The target is an ABM domain-containing protein from Actinomycetes.

Target sequence, whose residues are cited without a prefix: MSEARVRPERFEAFRDFVVSAVRTFPDRHPGLVAHEVLLAPPGTLLYVSRWRSEADLADYAGEHWRDRPVVLPGEDEYLVAPLQVRHFTLTPLN

Starting antibody Fv, numbered sequentially along its heavy (H:) and light (L:) chains: VH: QVQLVQSGAEVKKPGASVKVSCKASGYGVEYRPIHWVRQAPGQGLEWMGYIFIRNGDTKYNEKFKGKATMTSDTSASTAYMELSSLRSDDTAVYYCARDEGPLKPFLYWGQGTTVTVSS VL: DIVMTQSPSTLSASVGDRVTITCKASQSIGKFFAWYQQKPGKAPKLLISDATKLQSGVPSRFSGSGSGTEFTLTISSLQPDDFATYFCQQYVTLPLTFGQGTKLEIK

Predicted starting complex, target first:
Amino acid sequence: MSEARVRPERFEAFRDFVVSAVRTFPDRHPGLVAHEVLLAPPGTLLYVSRWRSEADLADYAGEHWRDRPVVLPGEDEYLVAPLQVRHFTLTPLN
Amino acid sequence: QVQLVQSGAEVKKPGASVKVSCKASGYGVEYRPIHWVRQAPGQGLEWMGYIFIRNGDTKYNEKFKGKATMTSDTSASTAYMELSSLRSDDTAVYYCARDEGPLKPFLYWGQGTTVTVSS
Amino acid sequence: DIVMTQSPSTLSASVGDRVTITCKASQSIGKFFAWYQQKPGKAPKLLISDATKLQSGVPSRFSGSGSGTEFTLTISSLQPDDFATYFCQQYVTLPLTFGQGTKLEIK
Repeated sequence: MSEARVRPERFEAFRDFVVSAVRTFPDRHPGLVAHEVLLAPPGTLLYVSRWRSEADLADYAGEHWRDRPVVLPGEDEYLVAPLQVRHFTLTPLN
Repeated sequence: QVQLVQSGAEVKKPGASVKVSCKASGYGVEYRPIHWVRQAPGQGLEWMGYIFIRNGDTKYNEKFKGKATMTSDTSASTAYMELSSLRSDDTAVYYCARDEGPLKPFLYWGQGTTVTVSS
Repeated sequence: DIVMTQSPSTLSASVGDRVTITCKASQSIGKFFAWYQQKPGKAPKLLISDATKLQSGVPSRFSGSGSGTEFTLTISSLQPDDFATYFCQQYVTLPLTFGQGTKLEIK
């Protein structure tokens, strides 16, 4: 999960920027199982991705995947703070 | 200090096949795919596809499906590309290349392998 | 496929000139765009990533601009080492695609 703290006046522009980029990911990343953009206006956007394995996540995010976010070009102009990443293990309910 | 070292030049006859290798070394080599890029004489660059050395996962440019086959040897940190049923228009320099992250360009390039197909 | 179209195909210039090379994408690619330099017999060298970010070790006379569909490489004062072929690339959508190249020649 990547959490963005967004300049409120730039929130809709940032949402559109992120959505356009992450829509390309299923074609580019074989290990991507599912992904979503979650919105908490006026200042919070989450990008949540589920990966086939930790190794597939590392293929996407690099060797420092535990503590370094994947940063998109020009992303910082929208943000009030650096991206934060958190990692979870999924427990299926069904 | 990522390095990509490719196998040497090849001269082949039409109908033969060739297998080019790309040995990857340096920090984090297992986490990024190796891309293959071709350059015919006097021509531009064409992306052929990529392979993850770790697990053999591939993506091909549709133009090169059936012509190119990408494989890997994880223990040797080496990517391979085999070109089949060679024709004279397969004459080109073949590069391997690597990015530094998702949605990033190619910072690291092999020295190139010249494949010449002539009768 | 996203078509990358460079102009001009060939450019003749003198040392000290300001040189501009343009690349157009057939659809918006945001800032997922790079410039490469290639000299005869050598692999391409990454000059600029993310449309505007100069790579480490690349002289400050090189600059990149643009976003979306139009991108520009500028060399502010041409040096002898800059005579080469230049390629643009998009890296947002598969297949990854390059421009056809711009050959920068002396005079």

All structures and changes in binding described here are computed predictions, not measurements.

## Mutant 1: H:L103F and L:G30F

The edits H:L103F in CDR-H3 and L:G30F in CDR-L1 are together predicted to be helpful. H:F103 keeps the leucine's contacts with F25 and R28 and also reaches L72, while L:F30 rests against F17 and S20, where glycine has no stable contact. Nearby, L:K31 gains contact with P73 and a salt bridge to E77, although L:F32 leaves A21 and H:R32 loses its hydrogen bond to the Y60 backbone. Fuller coverage of hydrophobic surface probably explains the gain. Both edits enter the parent sequence.

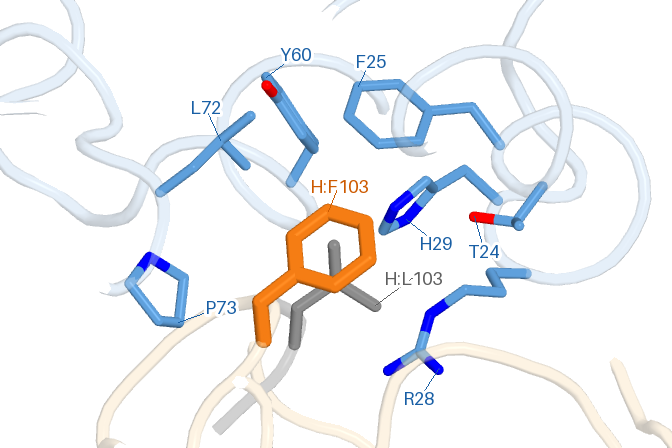
H:L103F near F25, R28, Y60 and L72, with the old side chain in gray, the new one in orange and target residues in blue. Throughout, dashed lines are the polar contacts of just the one model drawn; the discussion ignores those that don't recur across predictions.

## Mutant 2: H:D57W, H:F103W and L:D50F

Combining H:D57W, H:F103W and L:D50F is computed to be strongly unfavorable. In the parent sequence, H:D57 of CDR-H2 touches P30 and pairs with R52, H:F103 lies against F25, R28 and L72, and L:D50 of CDR-L2 meets P73. The mutant cannot be placed reliably on the target, so crowding by the three larger side chains is only a conjecture. None is kept.

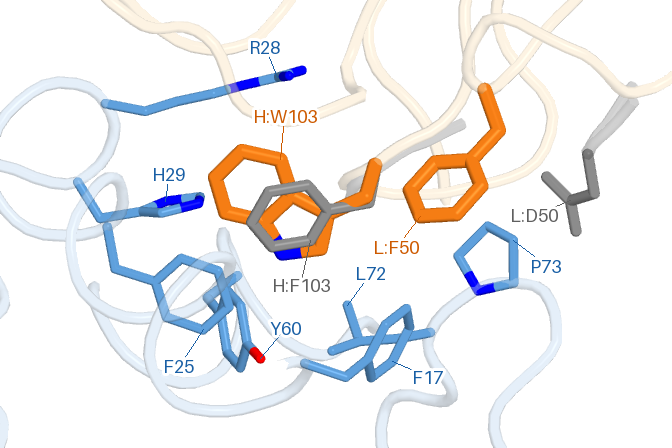
H:F103W and L:D50F with target residues F25, R28, L72 and P73.

## Mutant 3: L:L94V

L:L94V, in CDR-L3, is predicted to be harmless but brings no advantage. The shorter valine touches D27 where leucine touches R28, and H:K59 loses its hydrogen bond to the D27 backbone. This site seems to accept either aliphatic residue, and the parent sequence keeps leucine.

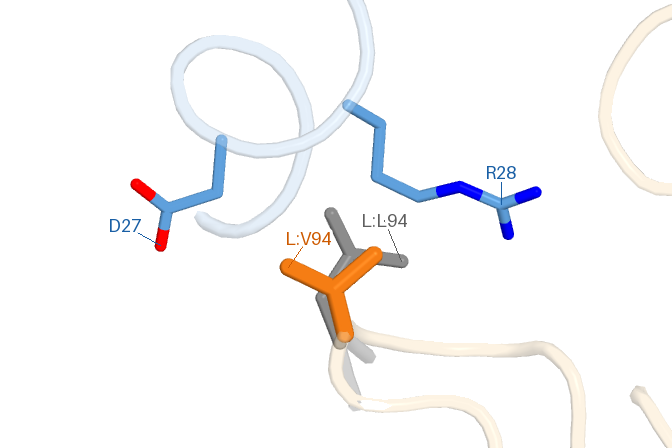
L:L94V beside target residues D27 and R28.

## Mutant 4: H:F52W and H:D57E

With H:F52W and H:D57E in CDR-H2, the mutant comes out about level in the prediction. Tryptophan lies against D59 just as phenylalanine does. Glutamate preserves the contact with P30, the salt bridge to R52 and the proximity to the like-charged D56. The D27 backbone exchanges a hydrogen bond from H:K59 for one from H:Y50, and H:R54 approaches the positive R52. Conserving the aromatic ring and the negative charge plausibly explains the even result, and neither edit is adopted.

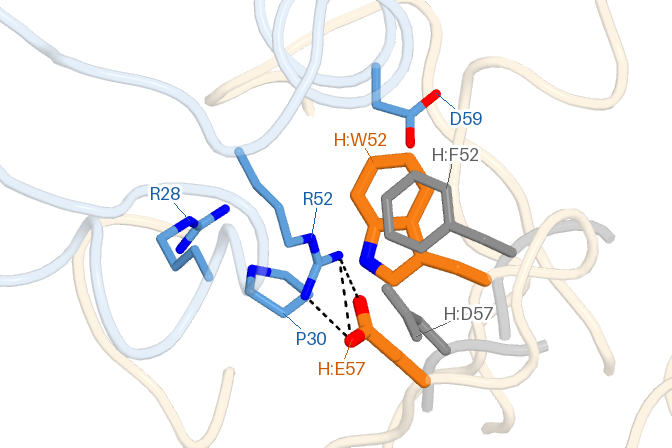
H:D57E and H:F52W with target residues R28, P30, R52 and D59.

## Mutant 5: H:Y31K and H:D57R

The pair H:Y31K and H:D57R is predicted to be harmful. In CDR-H1, the tyrosine's contact with A58 gives way to a lysine salt bridge with E63. H:R57 pairs with D56, but leaves P30 and puts a positive charge beside R52. H:R54 loses both A55 and D56, while H:N55 gains a hydrogen bond to D59. The new polar contacts apparently fail to offset the lost packing and the repulsion from R52, and the parent sequence stands.

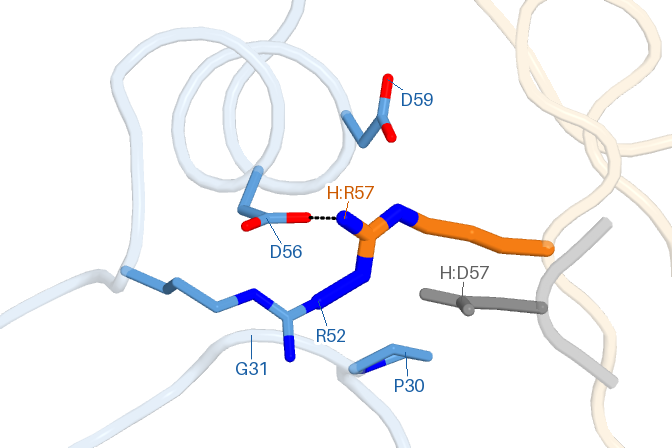
H:D57R among target residues P30, R52, D56 and D59.

## Mutant 6: H:Y31K and H:R32L

When H:Y31K is joined by its neighbor H:R32L, the mutant comes out behind in the prediction. H:Y31 no longer covers A58, and leucine has no polar side chain to maintain the hydrogen bond from H:R32 to the D59 backbone. Both new residues merely graze D59. Added contacts elsewhere, including H:Y50 with R28 and H:F103 with A21, seem insufficient to make up for a looser CDR-H1. Both edits are dropped.

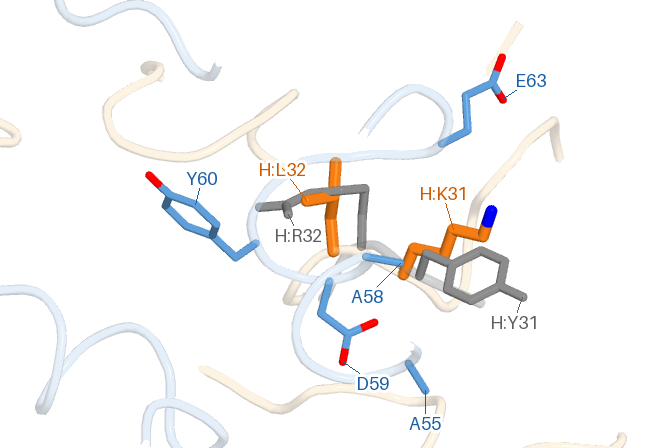
H:Y31K and H:R32L facing target residues A58, D59, Y60 and E63.

## Mutant 7: L:F32D

On its own, L:F32D in CDR-L1 is predicted to be severely harmful. The phenylalanine sits against F17, L72 and P73, whereas the mutant has no dependable modelled placement. Aspartate removes the ring and presents a charge to a nonpolar patch, where it would probably shed water without finding a partner. L:F32 stays in the parent sequence.

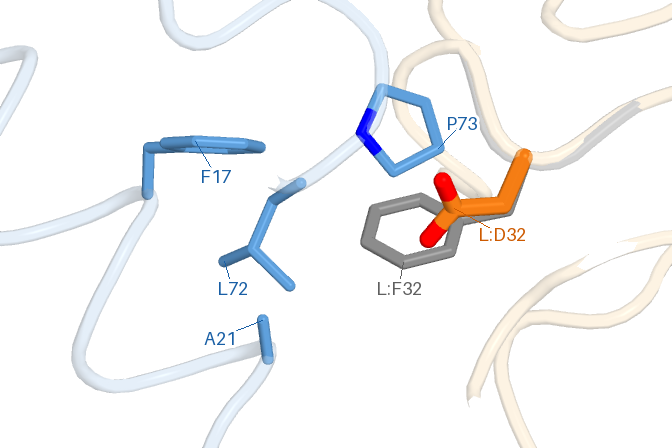
L:F32D laid onto the pose of the parent sequence, with target residues F17, A21, L72 and P73.

## Mutant 8: H:Y50H and H:F52Y

The CDR-H2 edits H:Y50H and H:F52Y are computed to be roughly neutral. The shorter histidine gives up the tyrosine's hydrogen bond to the R28 backbone and only brushes that residue, while H:Y52 retains the ring contact with D59. The hydrogen bond may therefore contribute little, unless the second edit masks its loss. The parent sequence is unchanged.

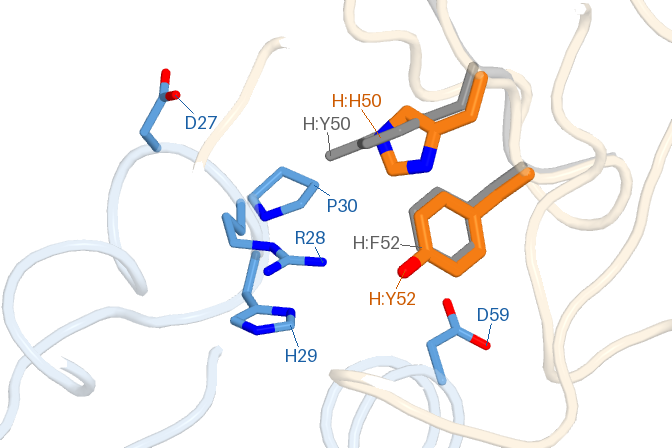
H:F52Y and H:Y50H near target residues D27, R28, P30 and D59.

## Mutant 9: H:D57V, L:K31N and L:F32M

A mutant carrying H:D57V, L:K31N and L:F32M falls far behind in the prediction. The edits remove the charges that pair H:D57 with R52 and L:K31 with E77, and put a flexible chain in place of the ring on F17, L72 and P73. No trustworthy arrangement of the complex emerges. Mutant 7 makes the loss of L:F32 a likely contributor, but the three effects cannot be separated, and all three edits are discarded.

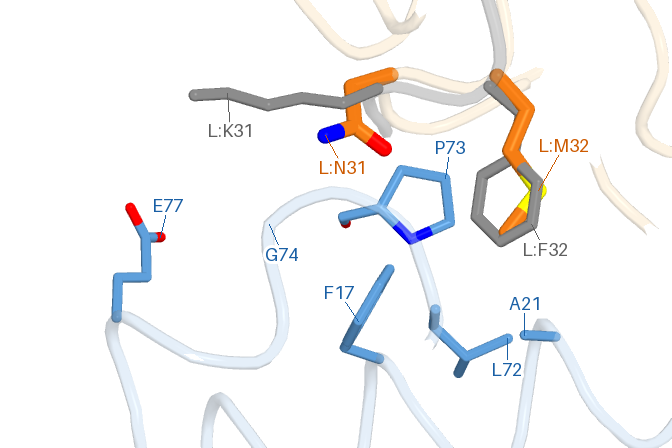
L:F32M and L:K31N with target residues F17, L72, P73 and E77.

## Mutant 10: L:V92F

The single edit L:V92F in CDR-L3 is computed to be favorable. Valine engages the target through backbone hydrogen bonds to T24 and R28. Phenylalanine keeps only the bond to R28, but lays its ring along S20, A21 and T24. These small helical side chains probably leave room for a broad ring to bury additional surface. L:F92 joins the parent sequence.

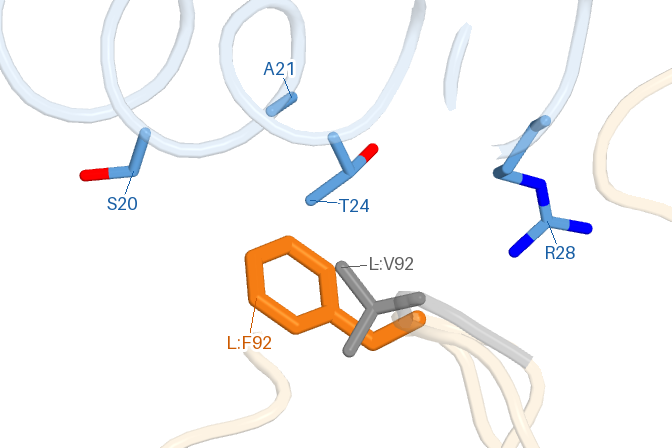
L:V92F alongside target residues S20, A21, T24 and R28.

## Mutant 11: H:F103T, L:Y91M and L:F92R

Together, H:F103T, L:Y91M and L:F92R are predicted to be harmful. The small threonine hardly reaches F25, R28 and L72, which the phenylalanine covers. L:R92 trades ring packing on the helix for hydrogen bonds to S20 and T24, while L:M91 keeps its bond to R28, as suits an interaction made by the backbone. Losing two aromatic contacts probably outweighs the gains elsewhere, which include a salt bridge from L:K53 to D76. These edits are not retained.

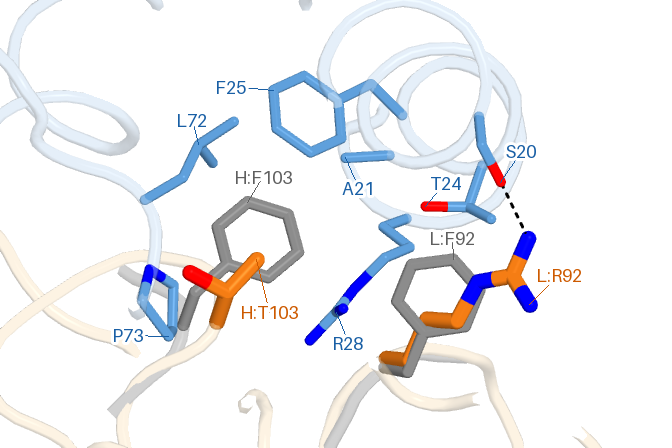
L:F92R and H:F103T with target residues S20, T24, F25, R28 and L72.

## Mutant 12: H:Y50W and H:P102S

Pairing H:Y50W with H:P102S puts the mutant ahead in the prediction. Tryptophan replaces a hydrogen bond to the R28 backbone with packing against that residue, a role to which the broad indole is well suited. In CDR-H3, serine loses the proline's contact with V70, but stays against Y60 and forms a hydrogen bond to its backbone. Either edit could account for the gain, which comes despite loss of the salt bridge between H:D57 and R52. Both are carried forward.

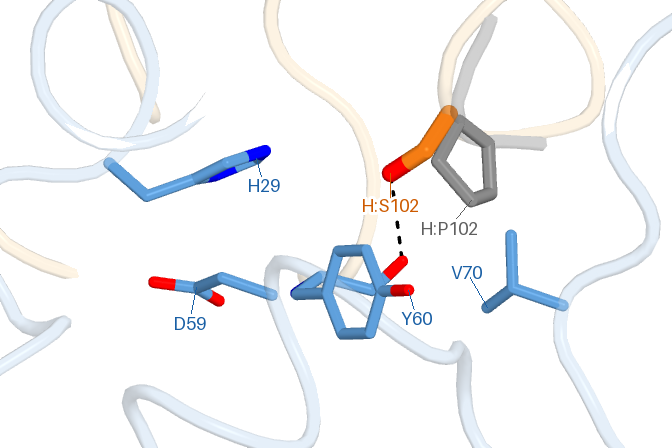
H:P102S near target residues H29, D59, Y60 and V70.

## Mutant 13: H:R54E and L:F30T

The combination of H:R54E and L:F30T is computed to be unfavorable. H:R54, in CDR-H2, touches A55 and forms salt bridges with D56 and D59, whereas glutamate loses all of these and sets a negative charge near D59. L:T30 still meets F17 but no longer S20. Charge repulsion and reduced packing are both plausible causes, and new contacts of L:K31 with G74 and L:K53 with D76 do not appear to compensate. The parent sequence remains as it is.

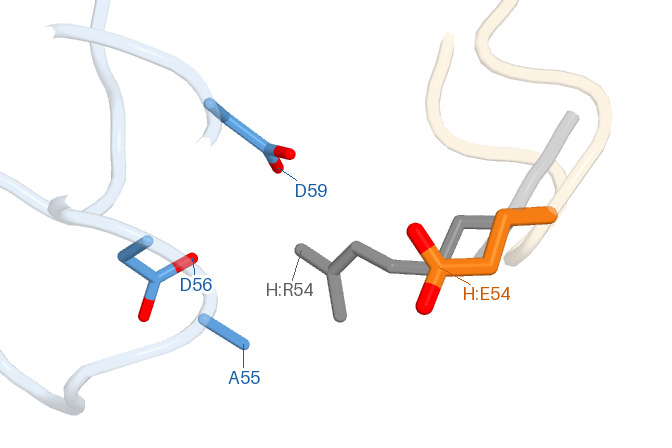
H:R54E opposite target residues A55, D56 and D59.

## Mutant 14: H:Y27K, H:G101E and H:S102P

As a set, H:Y27K, H:G101E and H:S102P are predicted to be helpful. Neither H:27 in CDR-H1 nor H:101 in CDR-H3 contacts the target consistently, before or after. The restored proline meets A61 in place of the serine's interactions with Y60. H:R54 exchanges its packing on A55 and its salt bridge to D56 for a hydrogen bond to the A55 backbone, H:N55 bonds to D59, and H:D57 approaches the like-charged D59. These mixed changes do not clearly explain the gain. All three edits pass into the parent sequence.

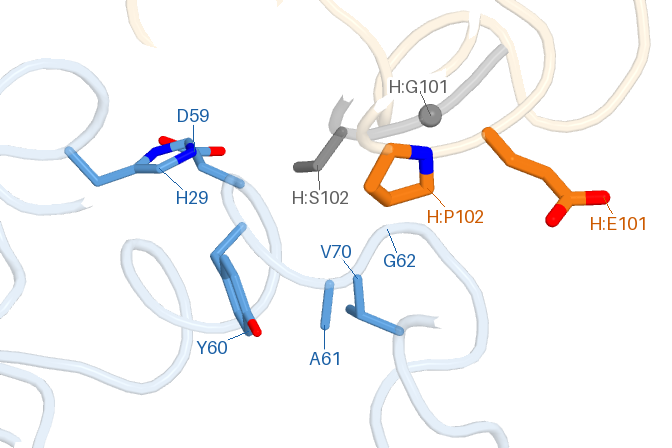
H:S102P and H:G101E with target residues D59, Y60, A61 and V70.

## Mutant 15: H:Y31H and H:W50Y

With H:Y31H and H:W50Y, the design comes out behind in the prediction. H:H31 touches A58, whereas the tyrosine by now lies against E63. H:Y50 forms hydrogen bonds to the backbones of D27 and R28 in place of the tryptophan's packing on R28. H:R54 regains its salt bridge to D56, but H:N55 releases D59. The result is consistent with a preference for the larger ring at either position, though it isolates neither, and the edits are set aside.

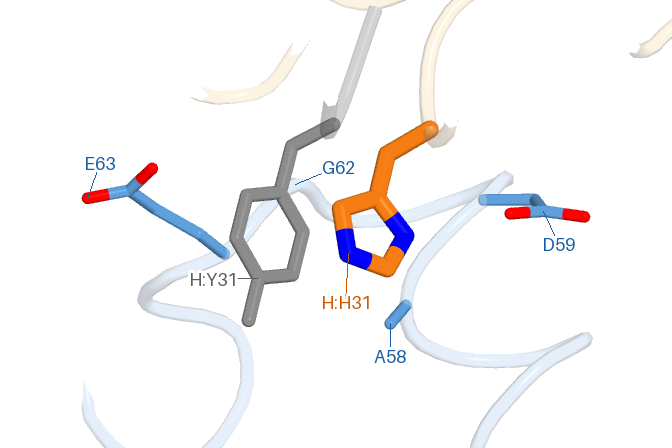
H:Y31H near target residues A58, D59, G62 and E63.

## The final design and the target's preferences

The best design is mutant 14, which comes out far ahead of the starting Fv in the prediction and has a confidently modelled interface. It carries H:Y27K, H:Y50W, H:G101E, H:L103F, L:G30F and L:V92F.

Final sequence: VH: QVQLVQSGAEVKKPGASVKVSCKASGKGVEYRPIHWVRQAPGQGLEWMGWIFIRNGDTKYNEKFKGKATMTSDTSASTAYMELSSLRSDDTAVYYCARDEEPFKPFLYWGQGTTVTVSS VL: DIVMTQSPSTLSASVGDRVTITCKASQSIFKFFAWYQQKPGKAPKLLISDATKLQSGVPSRFSGSGSGTEFTLTISSLQPDDFATYFCQQYFTLPLTFGQGTKLEIK

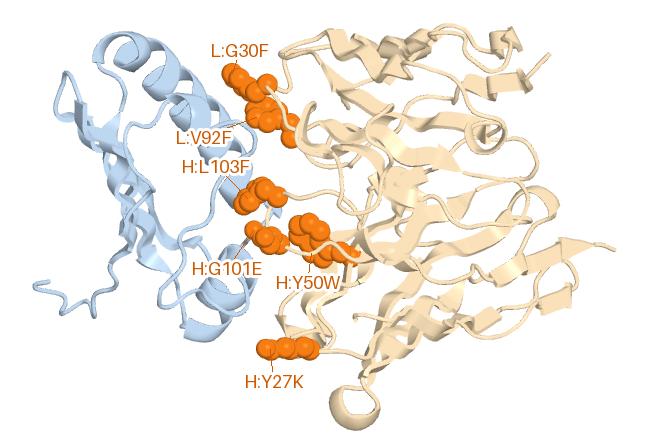
The final complex, with the target in pale blue, the binder in pale orange and the side chains that differ from the start as orange spheres.

Above all, the predictions favor aromatic coverage of the helical surface from F17 to R28 and the adjoining loop at L72 and P73. The clearest evidence comes from single edits, which support L:F32 on F17, L72 and P73, and L:F92 along S20, A21 and T24. H:F103 among F25, R28, Y60, V70 and L72, L:F30 on F17 and S20, and H:W50 on R28 fit the same pattern, although each is tested only alongside other edits. The backbones of L:Y91 and L:F92 also hold R28 through hydrogen bonds.

Around this core, the favored designs meet acidic residues with basic ones, pairing H:R54 with D59, H:K59 with D27, L:K31 with E77 and L:K53 with D76. They also keep tyrosine at H:31 and the hydrogen bond from H:R32 to the D59 backbone. Other aromatics at H:52, glutamate at H:57 and valine at L:94 appear to be tolerated.

The predictions argue most directly against replacing the ring at L:32 with an acidic side chain. On the weaker evidence of combined edits, they also disfavor a negative charge at H:54, lysine or histidine at H:31, and small polar residues at H:103 or L:30. Added bulk is not favored everywhere, since enlarging H:57, H:103 and L:50 together is computed to be very costly. The preferred binder places rings of fitting size on the nonpolar surface and keeps complementary charges around it.